The target is the polymerase beta nucleotidyltransferase domain-containing protein from Cyanophyceae, and the binder is an antibody Fv with a heavy chain (H:) and a light chain (L:), each numbered sequentially.

Target sequence: MQSYILGARAREKVQLAQLKQRQNQGLEIAKQAAKLLRQEFGATRVILFGSMLKPHIHKNSDIDLAVWNLPKSDYFQAVGKLQGLSEFEIDLIEPDKAPAYIIEAIAQGIEI

Starting design: VH: QVQLVQSGAEVKKPGSSVKVSCKASGYTFSDYSMHWVRQAPGQGLEWIGYINPFFDLTEYNQKFKDKATITADESTNTAYMELSSLRSEDTAVYYCARAQLIFAYWGQGTLVTVSS VL: DIQMTQSPSTLSASVGDRVTITCSASSSVLLLHWYQQKPGKAPKLLIYTASKLQSGVPARFSGSGSGTEFTLTISSLQPDDFATYYCHQSYYYPFTFGQGTKVEVK

This is the structural model for those sequences.
Amino acid sequence: MQSYILGARAREKVQLAQLKQRQNQGLEIAKQAAKLLRQEFGATRVILFGSMLKPHIHKNSDIDLAVWNLPKSDYFQAVGKLQGLSEFEIDLIEPDKAPAYIIEAIAQGIEI
Amino acid sequence: QVQLVQSGAEVKKPGSSVKVSCKASGYTFSDYSMHWVRQAPGQGLEWIGYINPFFDLTEYNQKFKDKATITADESTNTAYMELSSLRSEDTAVYYCARAQLIFAYWGQGTLVTVSS
Amino acid sequence: DIQMTQSPSTLSASVGDRVTITCSASSSVLLLHWYQQKPGKAPKLLIYTASKLQSGVPARFSGSGSGTEFTLTISSLQPDDFATYYCHQSYYYPFTFGQGTKVEVK
Repeated sequence: MQSYILGARAREKVQLAQLKQRQNQGLEIAKQAAKLLRQEFGATRVILFGSMLKPHIHKNSDIDLAVWNLPKSDYFQAVGKLQGLSEFEIDLIEPDKAPAYIIEAIAQGIEI
Repeated sequence: QVQLVQSGAEVKKPGSSVKVSCKASGYTFSDYSMHWVRQAPGQGLEWIGYINPFFDLTEYNQKFKDKATITADESTNTAYMELSSLRSEDTAVYYCARAQLIFAYWGQGTLVTVSS
Repeated sequence: DIQMTQSPSTLSASVGDRVTITCSASSSVLLLHWYQQKPGKAPKLLIYTASKLQSGVPARFSGSGSGTEFTLTISSLQPDDFATYYCHQSYYYPFTFGQGTKVEVK
């Protein structure tokens, strides 16, 4: 009985560490995405928000980005280039078109 | 619980510099930006700028870009703001604030007095 | 820079009064927040994104508005509410604050 409990705790600890490592990878991809948006598309501000900022992410957690001053005609091209950075799904949000609950989530985000 | 503890009050002569510290606890320091806001005696609030240590990102209000330098030390969970070439107009309380785009957590403030 | 103008600059009120403070932005902003500050203390967040009440803030505080015109309302003023109130926009750099509204005893 005790060996099963200790084994379950060990497996849970490994899973949490793997999710934390994946979260750190997502944050590095977000950093690359923000640089790309600024350098190639002239963005002036990028906010990371949503699940990447939670204490524990899920395996399929997205990278949610809000962007300022992205030319309207470049949106589709920017999304395509961002998705090419990694296997993470990247959601690119334009704040002036976002619903109120997304604006509230952006307010809880961080500058990147 | 998130805590931001700032260094003590400073009295400085014109032309000198001062470095104010803000030690953070209760969260992962590198995951959030640290902002600086000032309040001159009897006046309102002015945003100075921020640092995000993980993303190597700083941003300054242009009014303060030649006055303030914001840095961070992740090993001590401490943000710093250095004010250079001090003048009497720089007399103010300086606050640090951990931001998400809202300032929910503030330091207690550091009074910097510049006088002859 | 987005100019934030509060009205009134000073307001005299009694306990139990309904208090309304307005904030006008020089351009439309989507990230507008309200803070309370007492003498010798750091500001305290009350309302974020115009109308969302911060955790731990009494329900007598409410916010409304959009675009360029925003209001903070205290439905029934309490002794603890005599303070200075600031609006703040974090939608455009540089972040800017209103000049403040001091609510004082009548």

The structures here are models, and every effect on binding was computed by scoring the predicted interface, not measured.

The first step combined three edits: H:F54K and H:F55E in CDR-H2, and L:L30F in CDR-L1. H:F54 had rested against the target's L27, H:F55 against K31, I110 and I112, and L:L30 against I103. Modelled in complex with the target, the variant was seemingly a far weaker binder, so the starting design remained the best design so far. H:E55 formed a salt bridge with K31 but lost I110 and I112, H:K54 held nothing steadily, and L:F30 kept I103 and added D96. Probably the salt bridge could not repay the lost greasy contacts, though the edits were not separated.

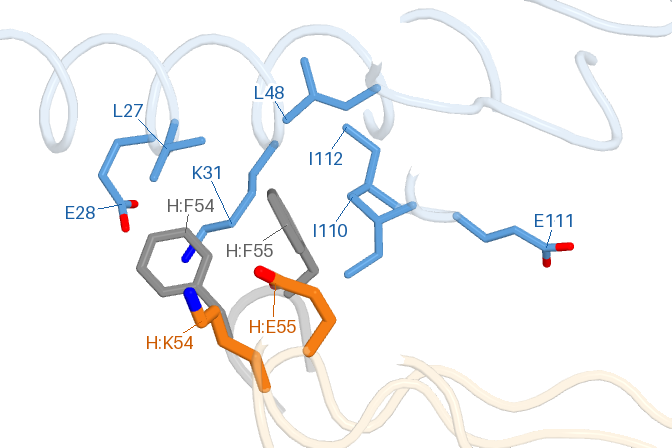
H:F54K and H:F55E near the target's L27, K31, I110 and I112, with the old side chains in gray, the new ones in orange and the target's residues in blue. Only one of the repeated predictions is pictured each time, with dashes for its possible hydrogen bonds; the text goes by what most predictions agree on, which may be fewer bonds.

The second step joined H:L57D in CDR-H2, H:Q100L in CDR-H3 and L:Y93T in CDR-L3. H:L57 had lain against E111 and I112. H:Q100 had touched Q108 and G109, its side chain hydrogen-bonding to the backbone of Q108. L:Y93 had packed against R45 and hydrogen-bonded to E111. The predicted consequence for complex formation was a large loss, and the best design so far did not change. The model gave no trustworthy placement for this variant, so there are no new contacts to read. One plausible contributor is the acidic H:D57, put where its predecessor had met the equally acidic E111.

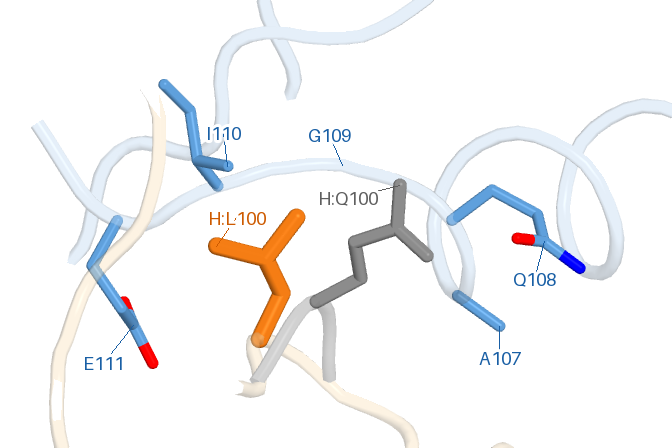
H:Q100L, laid onto the earlier design's pose, near the target's A107, Q108, G109, I110 and E111.

The third step was a single edit in CDR-L3, L:F95Y. The phenylalanine had packed against the target's R45. In the variant, recognition of the target was predicted to be improved over the best design so far, and L:Y95 was carried forward. The tyrosine kept its place on R45 and added hydrogen bonds to R45 and E111. Nearby, H:S33 gained a hydrogen bond to E111 while L:Y93 lost one. The likely reason is the added hydroxyl, which lets an aromatic ring also make polar contacts.

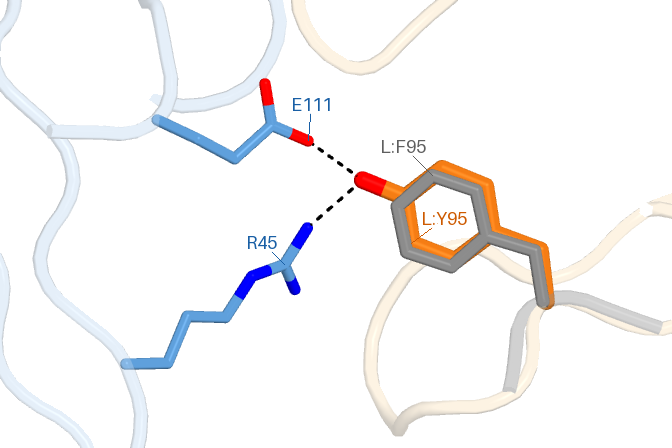
L:F95Y beside the target's R45 and E111.

Next came H:Y32W in CDR-H1 with L:S90A and L:Y91K in CDR-L3. H:Y32 had packed against I110. L:S90 had made a backbone hydrogen bond to R45, and L:Y91 had made backbone hydrogen bonds to R45 and W68 while its ring covered W68 and P95. Modelled with the target, this variant was seemingly a far weaker binder and was not kept. H:W32 stayed on I110, and both light-chain backbones held their hydrogen bonds. L:K91 gained a salt bridge with D96 but left W68 and P95. A charged chain replacing a ring beside W68 may be part of the cause, but three edits came together.

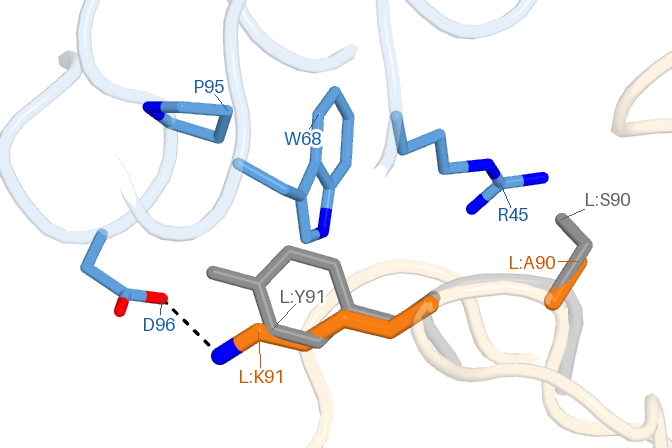
L:S90A and L:Y91K near the target's R45, W68, P95 and D96.

The fifth step tested L:Y93Q alone. In the best design so far, this CDR-L3 tyrosine packed against R45 and hydrogen-bonded to it. The predicted consequence for complex formation was about nil, and L:Y93 stayed. The glutamine hydrogen-bonded to E111 instead, while H:S33 lost its bond to E111 and L:Y95 its packing on R45. One polar contact seems to have stood in for another.

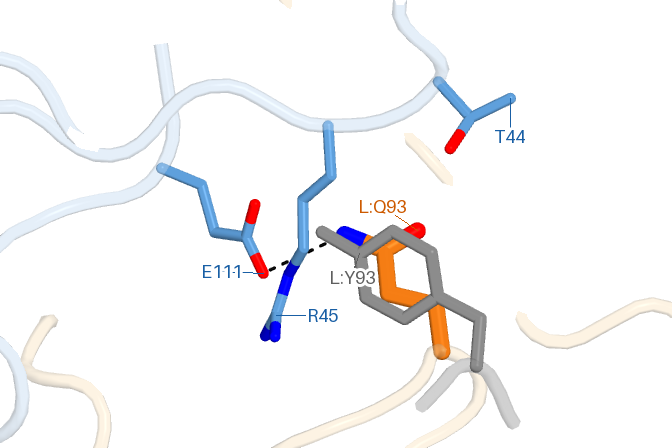
L:Y93Q near the target's T44, R45 and E111.

The sixth step returned to that tyrosine, with its same hold on R45, and made L:Y93W. Recognition of the target was predicted to be about equal to that of the best design so far, which again stood. The tryptophan packed against R45 and E111 and hydrogen-bonded to E111. Meanwhile H:S33 lost its bond to E111, and H:L101 lost its packing on R45 and I106. The larger ring's gains were perhaps offset by those losses.

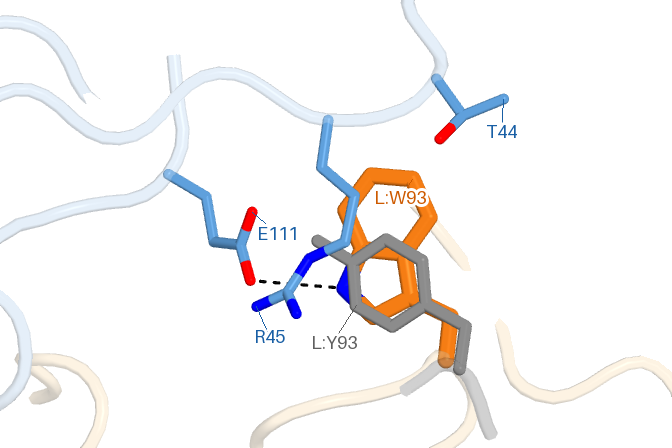
L:Y93W near the target's T44, R45 and E111.

The seventh step was H:N52Y, in CDR-H2. The asparagine's side chain had hydrogen-bonded to the backbone of E111. Modelled in complex, the variant was seemingly a far weaker binder, and H:N52 was retained. The tyrosine only grazed E111, and other contacts went too, including H:L101's backbone hydrogen bond with G109 and L:L30's packing on I103. Tyrosine is much larger than asparagine, and the spot probably had no room for it.

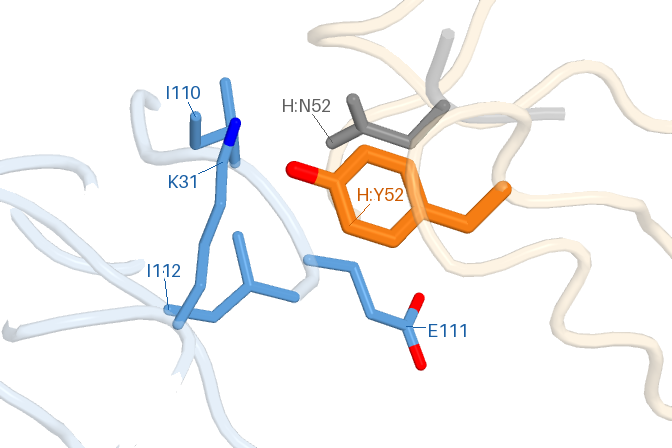
H:N52Y near the target's K31, I110, E111 and I112.

The eighth step, L:Y95H, revisited the tyrosine gained in the third, which packed against R45 and hydrogen-bonded to R45 and E111. The predicted consequence for complex formation was a loss, and L:Y95 stayed. The histidine merely brushed R45 and E111. It is a smaller ring without the hydroxyl, which probably explains the weaker hold.

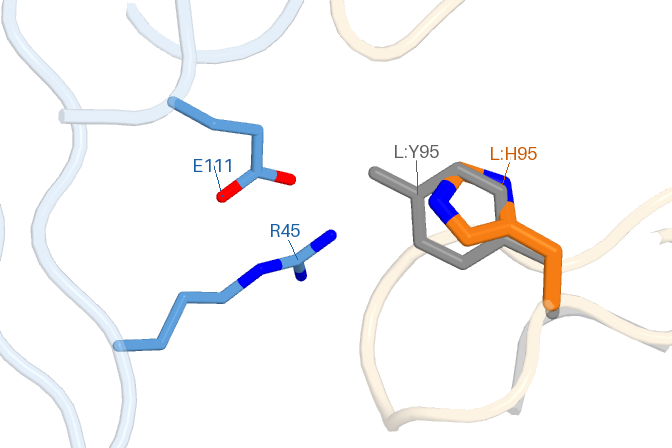
L:Y95H beside the target's R45 and E111.

The ninth step combined H:P53L in CDR-H2, H:Q100S in CDR-H3 and L:Y93W in CDR-L3. H:P53 had no steady contact, H:Q100 packed against Q108, and L:Y93 packed against and hydrogen-bonded to R45. Recognition of the target was predicted to be improved over the best design so far, and all three edits were carried forward. H:L53 still touched nothing steadily. H:S100 lay against Q108 and G109, its side chain hydrogen-bonding to the backbone of A107, and L:W93 reached R45 and E111. Since L:Y93W alone had made no difference, the gain probably needed one or both heavy-chain edits. The small, polar serine is a candidate, not a proven cause.

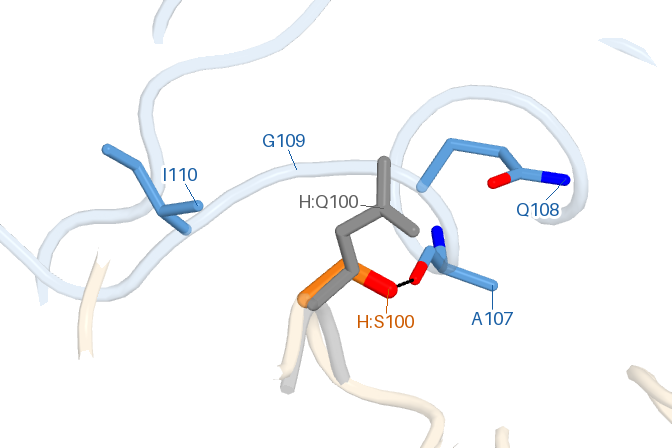
H:Q100S near the target's A107, Q108, G109 and I110.

The tenth step put together H:Y32F in CDR-H1, H:I102L in CDR-H3 and L:L31T in CDR-L1. H:Y32's side chain had hydrogen-bonded to the backbone of L53, H:I102 had skimmed A107 and Q108, and L:L31 had packed against W68 and A107. Modelled with the target, the variant was seemingly a weaker binder, and none of the edits was kept. H:F32 lost its hydrogen bond, H:L102 settled on A107, and L:T31 only skimmed I103 and A107. Threonine is smaller and more polar than leucine, which probably suits the greasy patch around W68 less well.

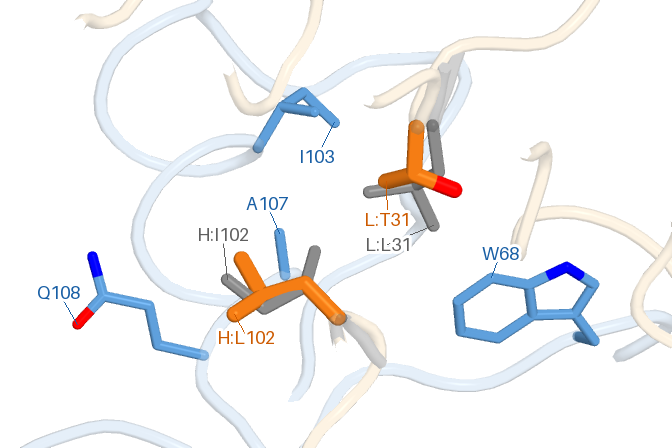
H:I102L and L:L31T near the target's W68, I103, A107 and Q108.

The eleventh step made H:D31Q in CDR-H1, H:D56E in CDR-H2 and L:L31F in CDR-L1. H:D31 had lightly touched K20, L27 and I110, H:D56 had formed a salt bridge with K31, and L:L31 had packed against W68 and A107. The predicted consequence for complex formation was a gain, and all three edits were carried forward. H:E56 now bridged both K31 and K35. L:F31 covered W68, I103, I106 and A107, while H:Q31 still made only light contacts. A larger greasy ring on a greasy patch is a likely contributor, but the edits were not tested apart.

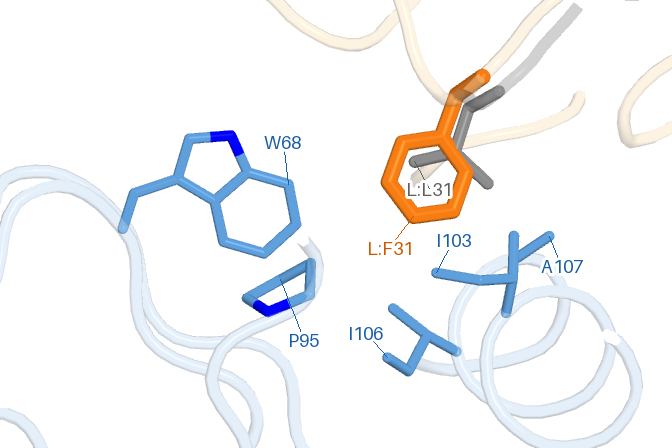
L:L31F near the target's W68, P95, I103, I106 and A107.

Then came H:S33G in CDR-H1, H:E56D in CDR-H2 and L:W93L in CDR-L3. H:S33 had brushed E111, H:E56 had bridged K31 and K35, and L:W93 had packed against R45 and E111. Recognition of the target was predicted to be about equal to that of the best design so far, so that design stood. H:G33 touched nothing steadily, H:D56 kept only K31, and L:L93 kept only R45. H:L101 gained backbone hydrogen bonds with A107 and G109, which may have compensated.

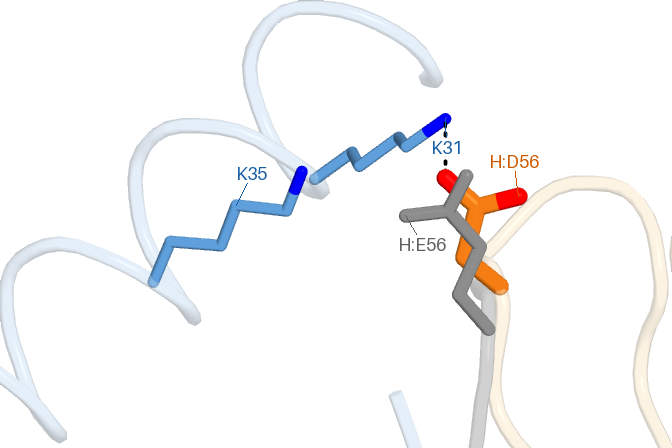
H:E56D near the target's K31 and K35.

The thirteenth step was H:S100I alone, in CDR-H3. The serine had packed against I110, its side chain hydrogen-bonding to the backbone of E111. Modelled in complex, the variant was seemingly a weaker binder, and H:S100 was kept. The isoleucine touched Q108, G109 and I110 but lost the hydrogen bond. With no polar group in its side chain, it could not replace that bond, the likely reason for the loss.

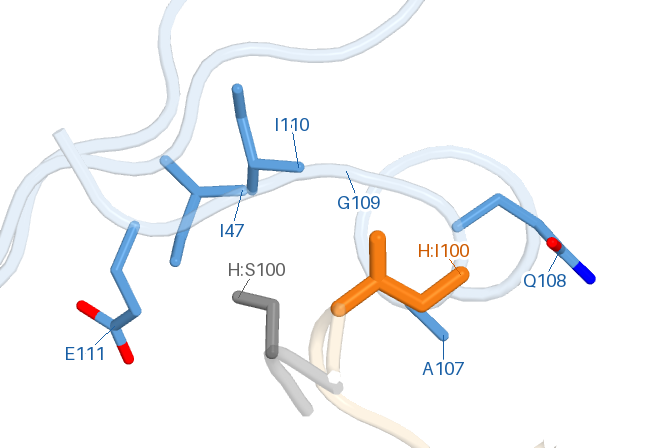
H:S100I near the target's A107, Q108, G109, I110 and E111.

The next step joined H:Y32W in CDR-H1, H:L57Q in CDR-H2 and L:S90P in CDR-L3. H:Y32 had packed against I110, H:L57 against E111 and I112, and L:S90 had made its backbone hydrogen bond to R45. The predicted consequence for complex formation was about nil, and the best design so far stood. H:W32 touched L53 as well as I110, H:Q57 kept only I112, and L:P90 held the backbone bond. Small gains and losses probably balanced.

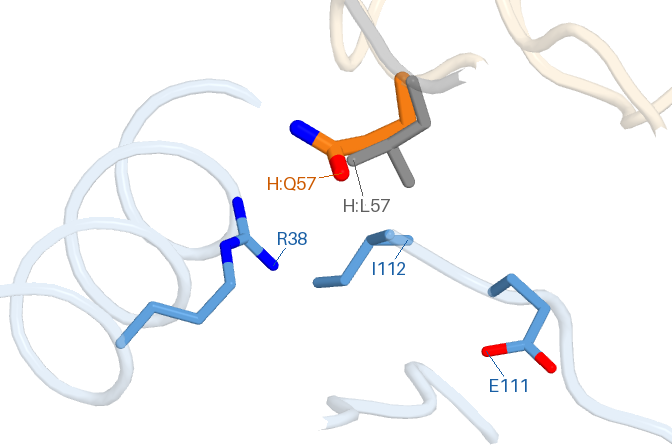
H:L57Q near the target's R38, E111 and I112.

The fifteenth step brought H:F54T in CDR-H2, L:T49V in CDR-L2 and L:Y91V in CDR-L3. H:F54 had packed against L27, E28 and K31, with a backbone hydrogen bond to K31. L:T49 had touched I103 and E104, and L:Y91 had packed against W68, with backbone hydrogen bonds to R45 and W68. Recognition of the target was predicted to be poorer than in the best design so far, and the edits were dropped. H:T54 only grazed K31, L:V49 kept E104 alone, and L:V91 kept only the bond to R45. Two aromatic rings gave way to small side chains, a likely but unseparated cause.

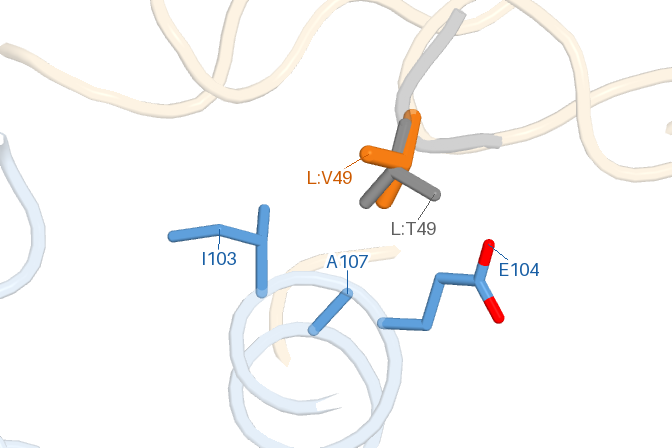
L:T49V near the target's I103, E104 and A107.

The sixteenth step combined H:Y50F and H:F54P in CDR-H2 with L:S90R in CDR-L3. H:Y50 had packed against E111, H:F54 had held L27, E28 and K31, and L:S90 had bonded to R45 through its backbone. Modelled with the target, the variant was seemingly a far weaker binder, and nothing was kept. No reliable placement emerged, so the contacts cannot explain the result. Like charges, L:R90 near R45, may have contributed.

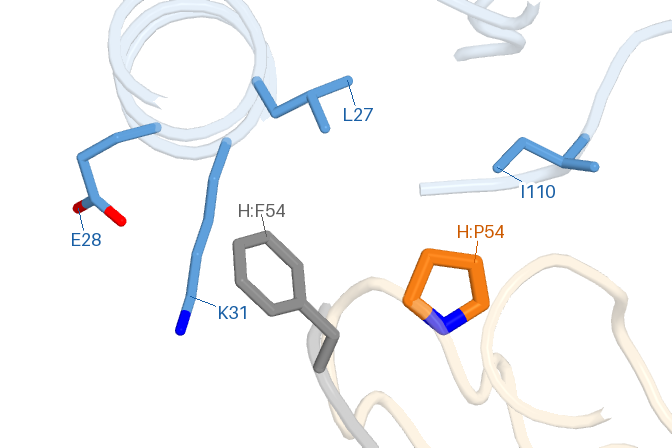
H:F54P near the target's L27, E28, K31 and I110.

The seventeenth step made H:S33V in CDR-H1, H:I102G in CDR-H3 and L:W93L in CDR-L3. H:S33 had brushed E111, H:I102 had brushed A107 and Q108, and L:W93 had packed against R45 and E111. The predicted consequence for complex formation was a large loss, and the best design so far was unchanged. H:V33 pressed on E111, H:G102 only skimmed A107, and L:L93 kept R45. L:W93L had been tolerated in other company, so suspicion falls on the heavy-chain edits, perhaps the greasy valine against a charged residue.

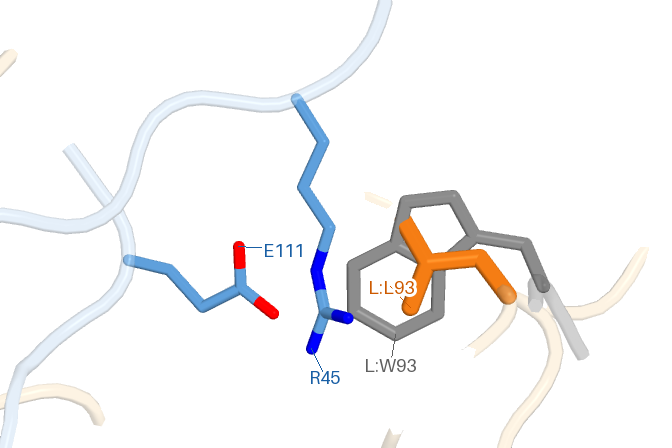
L:W93L beside the target's R45 and E111.

The last step joined H:Q31W in CDR-H1, L:Y48H in the framework and L:Y91M in CDR-L3. H:Q31 had made light contacts with N24, L27 and I110. L:Y48 had packed against E104 and Q108 and hydrogen-bonded to Q108, and L:Y91 had covered W68 while its backbone bonded to R45 and W68. Recognition of the target was predicted to be about equal to that of the best design so far, which therefore stood. H:W31 packed against Q23 and L27, L:H48 kept only E104, and L:M91 kept both backbone bonds but not the packing on W68. The tryptophan's new contacts may have covered the losses.

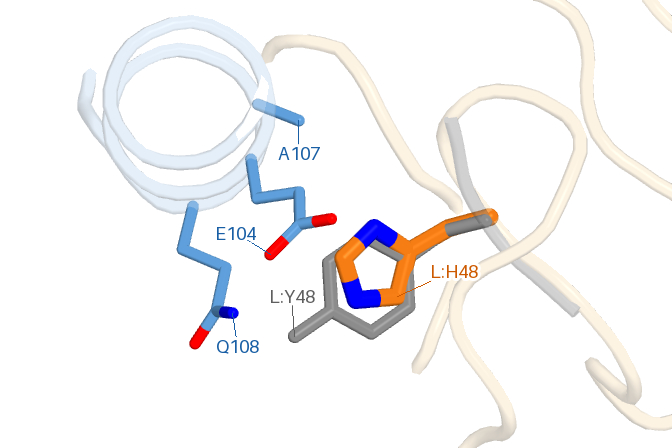
L:Y48H near the target's E104, A107 and Q108.

The overall best is therefore the design from the eleventh step, predicted to bind far better than the starting one.

Final design: VH: QVQLVQSGAEVKKPGSSVKVSCKASGYTFSQYSMHWVRQAPGQGLEWIGYINLFFELTEYNQKFKDKATITADESTNTAYMELSSLRSEDTAVYYCARASLIFAYWGQGTLVTVSS VL: DIQMTQSPSTLSASVGDRVTITCSASSSVLFLHWYQQKPGKAPKLLIYTASKLQSGVPARFSGSGSGTEFTLTISSLQPDDFATYYCHQSYYWPYTFGQGTKVEVK

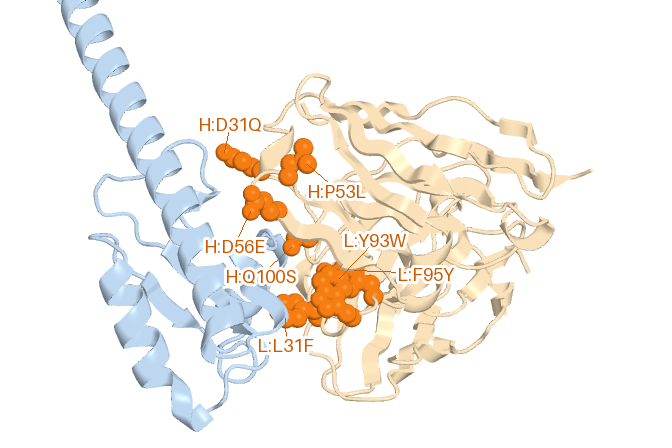
The whole final complex, with the target in pale blue, the binder in pale orange and the side chains that differ from the start as orange spheres.

Taken together, the predictions favor a binder that covers this target's greasy patches and answers its charges at the edges. In CDR-H2, they favor aromatic rings at H:54 and H:55 over L27, K31, I110 and I112; every replacement there accompanied a loss, though always alongside other edits. H:52 should stay a small, polar asparagine, since tyrosine alone was costly. An acid at H:56 suits K31, and aspartate or glutamate may serve. At H:57, glutamine was tolerated in company, while aspartate appeared in a failed combination.

In CDR-H3, serine at H:100 is favored over isoleucine by a direct comparison. In the light chain, L:95 wants tyrosine, whose ring and hydroxyl both serve R45 and E111; phenylalanine and histidine each did worse alone. L:93 is forgiving, with tyrosine, glutamine and tryptophan roughly equal when tested alone. L:31 appears to want a large greasy side chain against W68, I103 and A107, with phenylalanine the most promising. At L:91, lysine and valine came with losses but methionine did not, so a ring may help without being essential.

What to avoid, then, is polar or charged side chains where the target is greasy, acids near E111, and bulk where a small residue already fits. Where edits arrived together, these remain leads to test one at a time.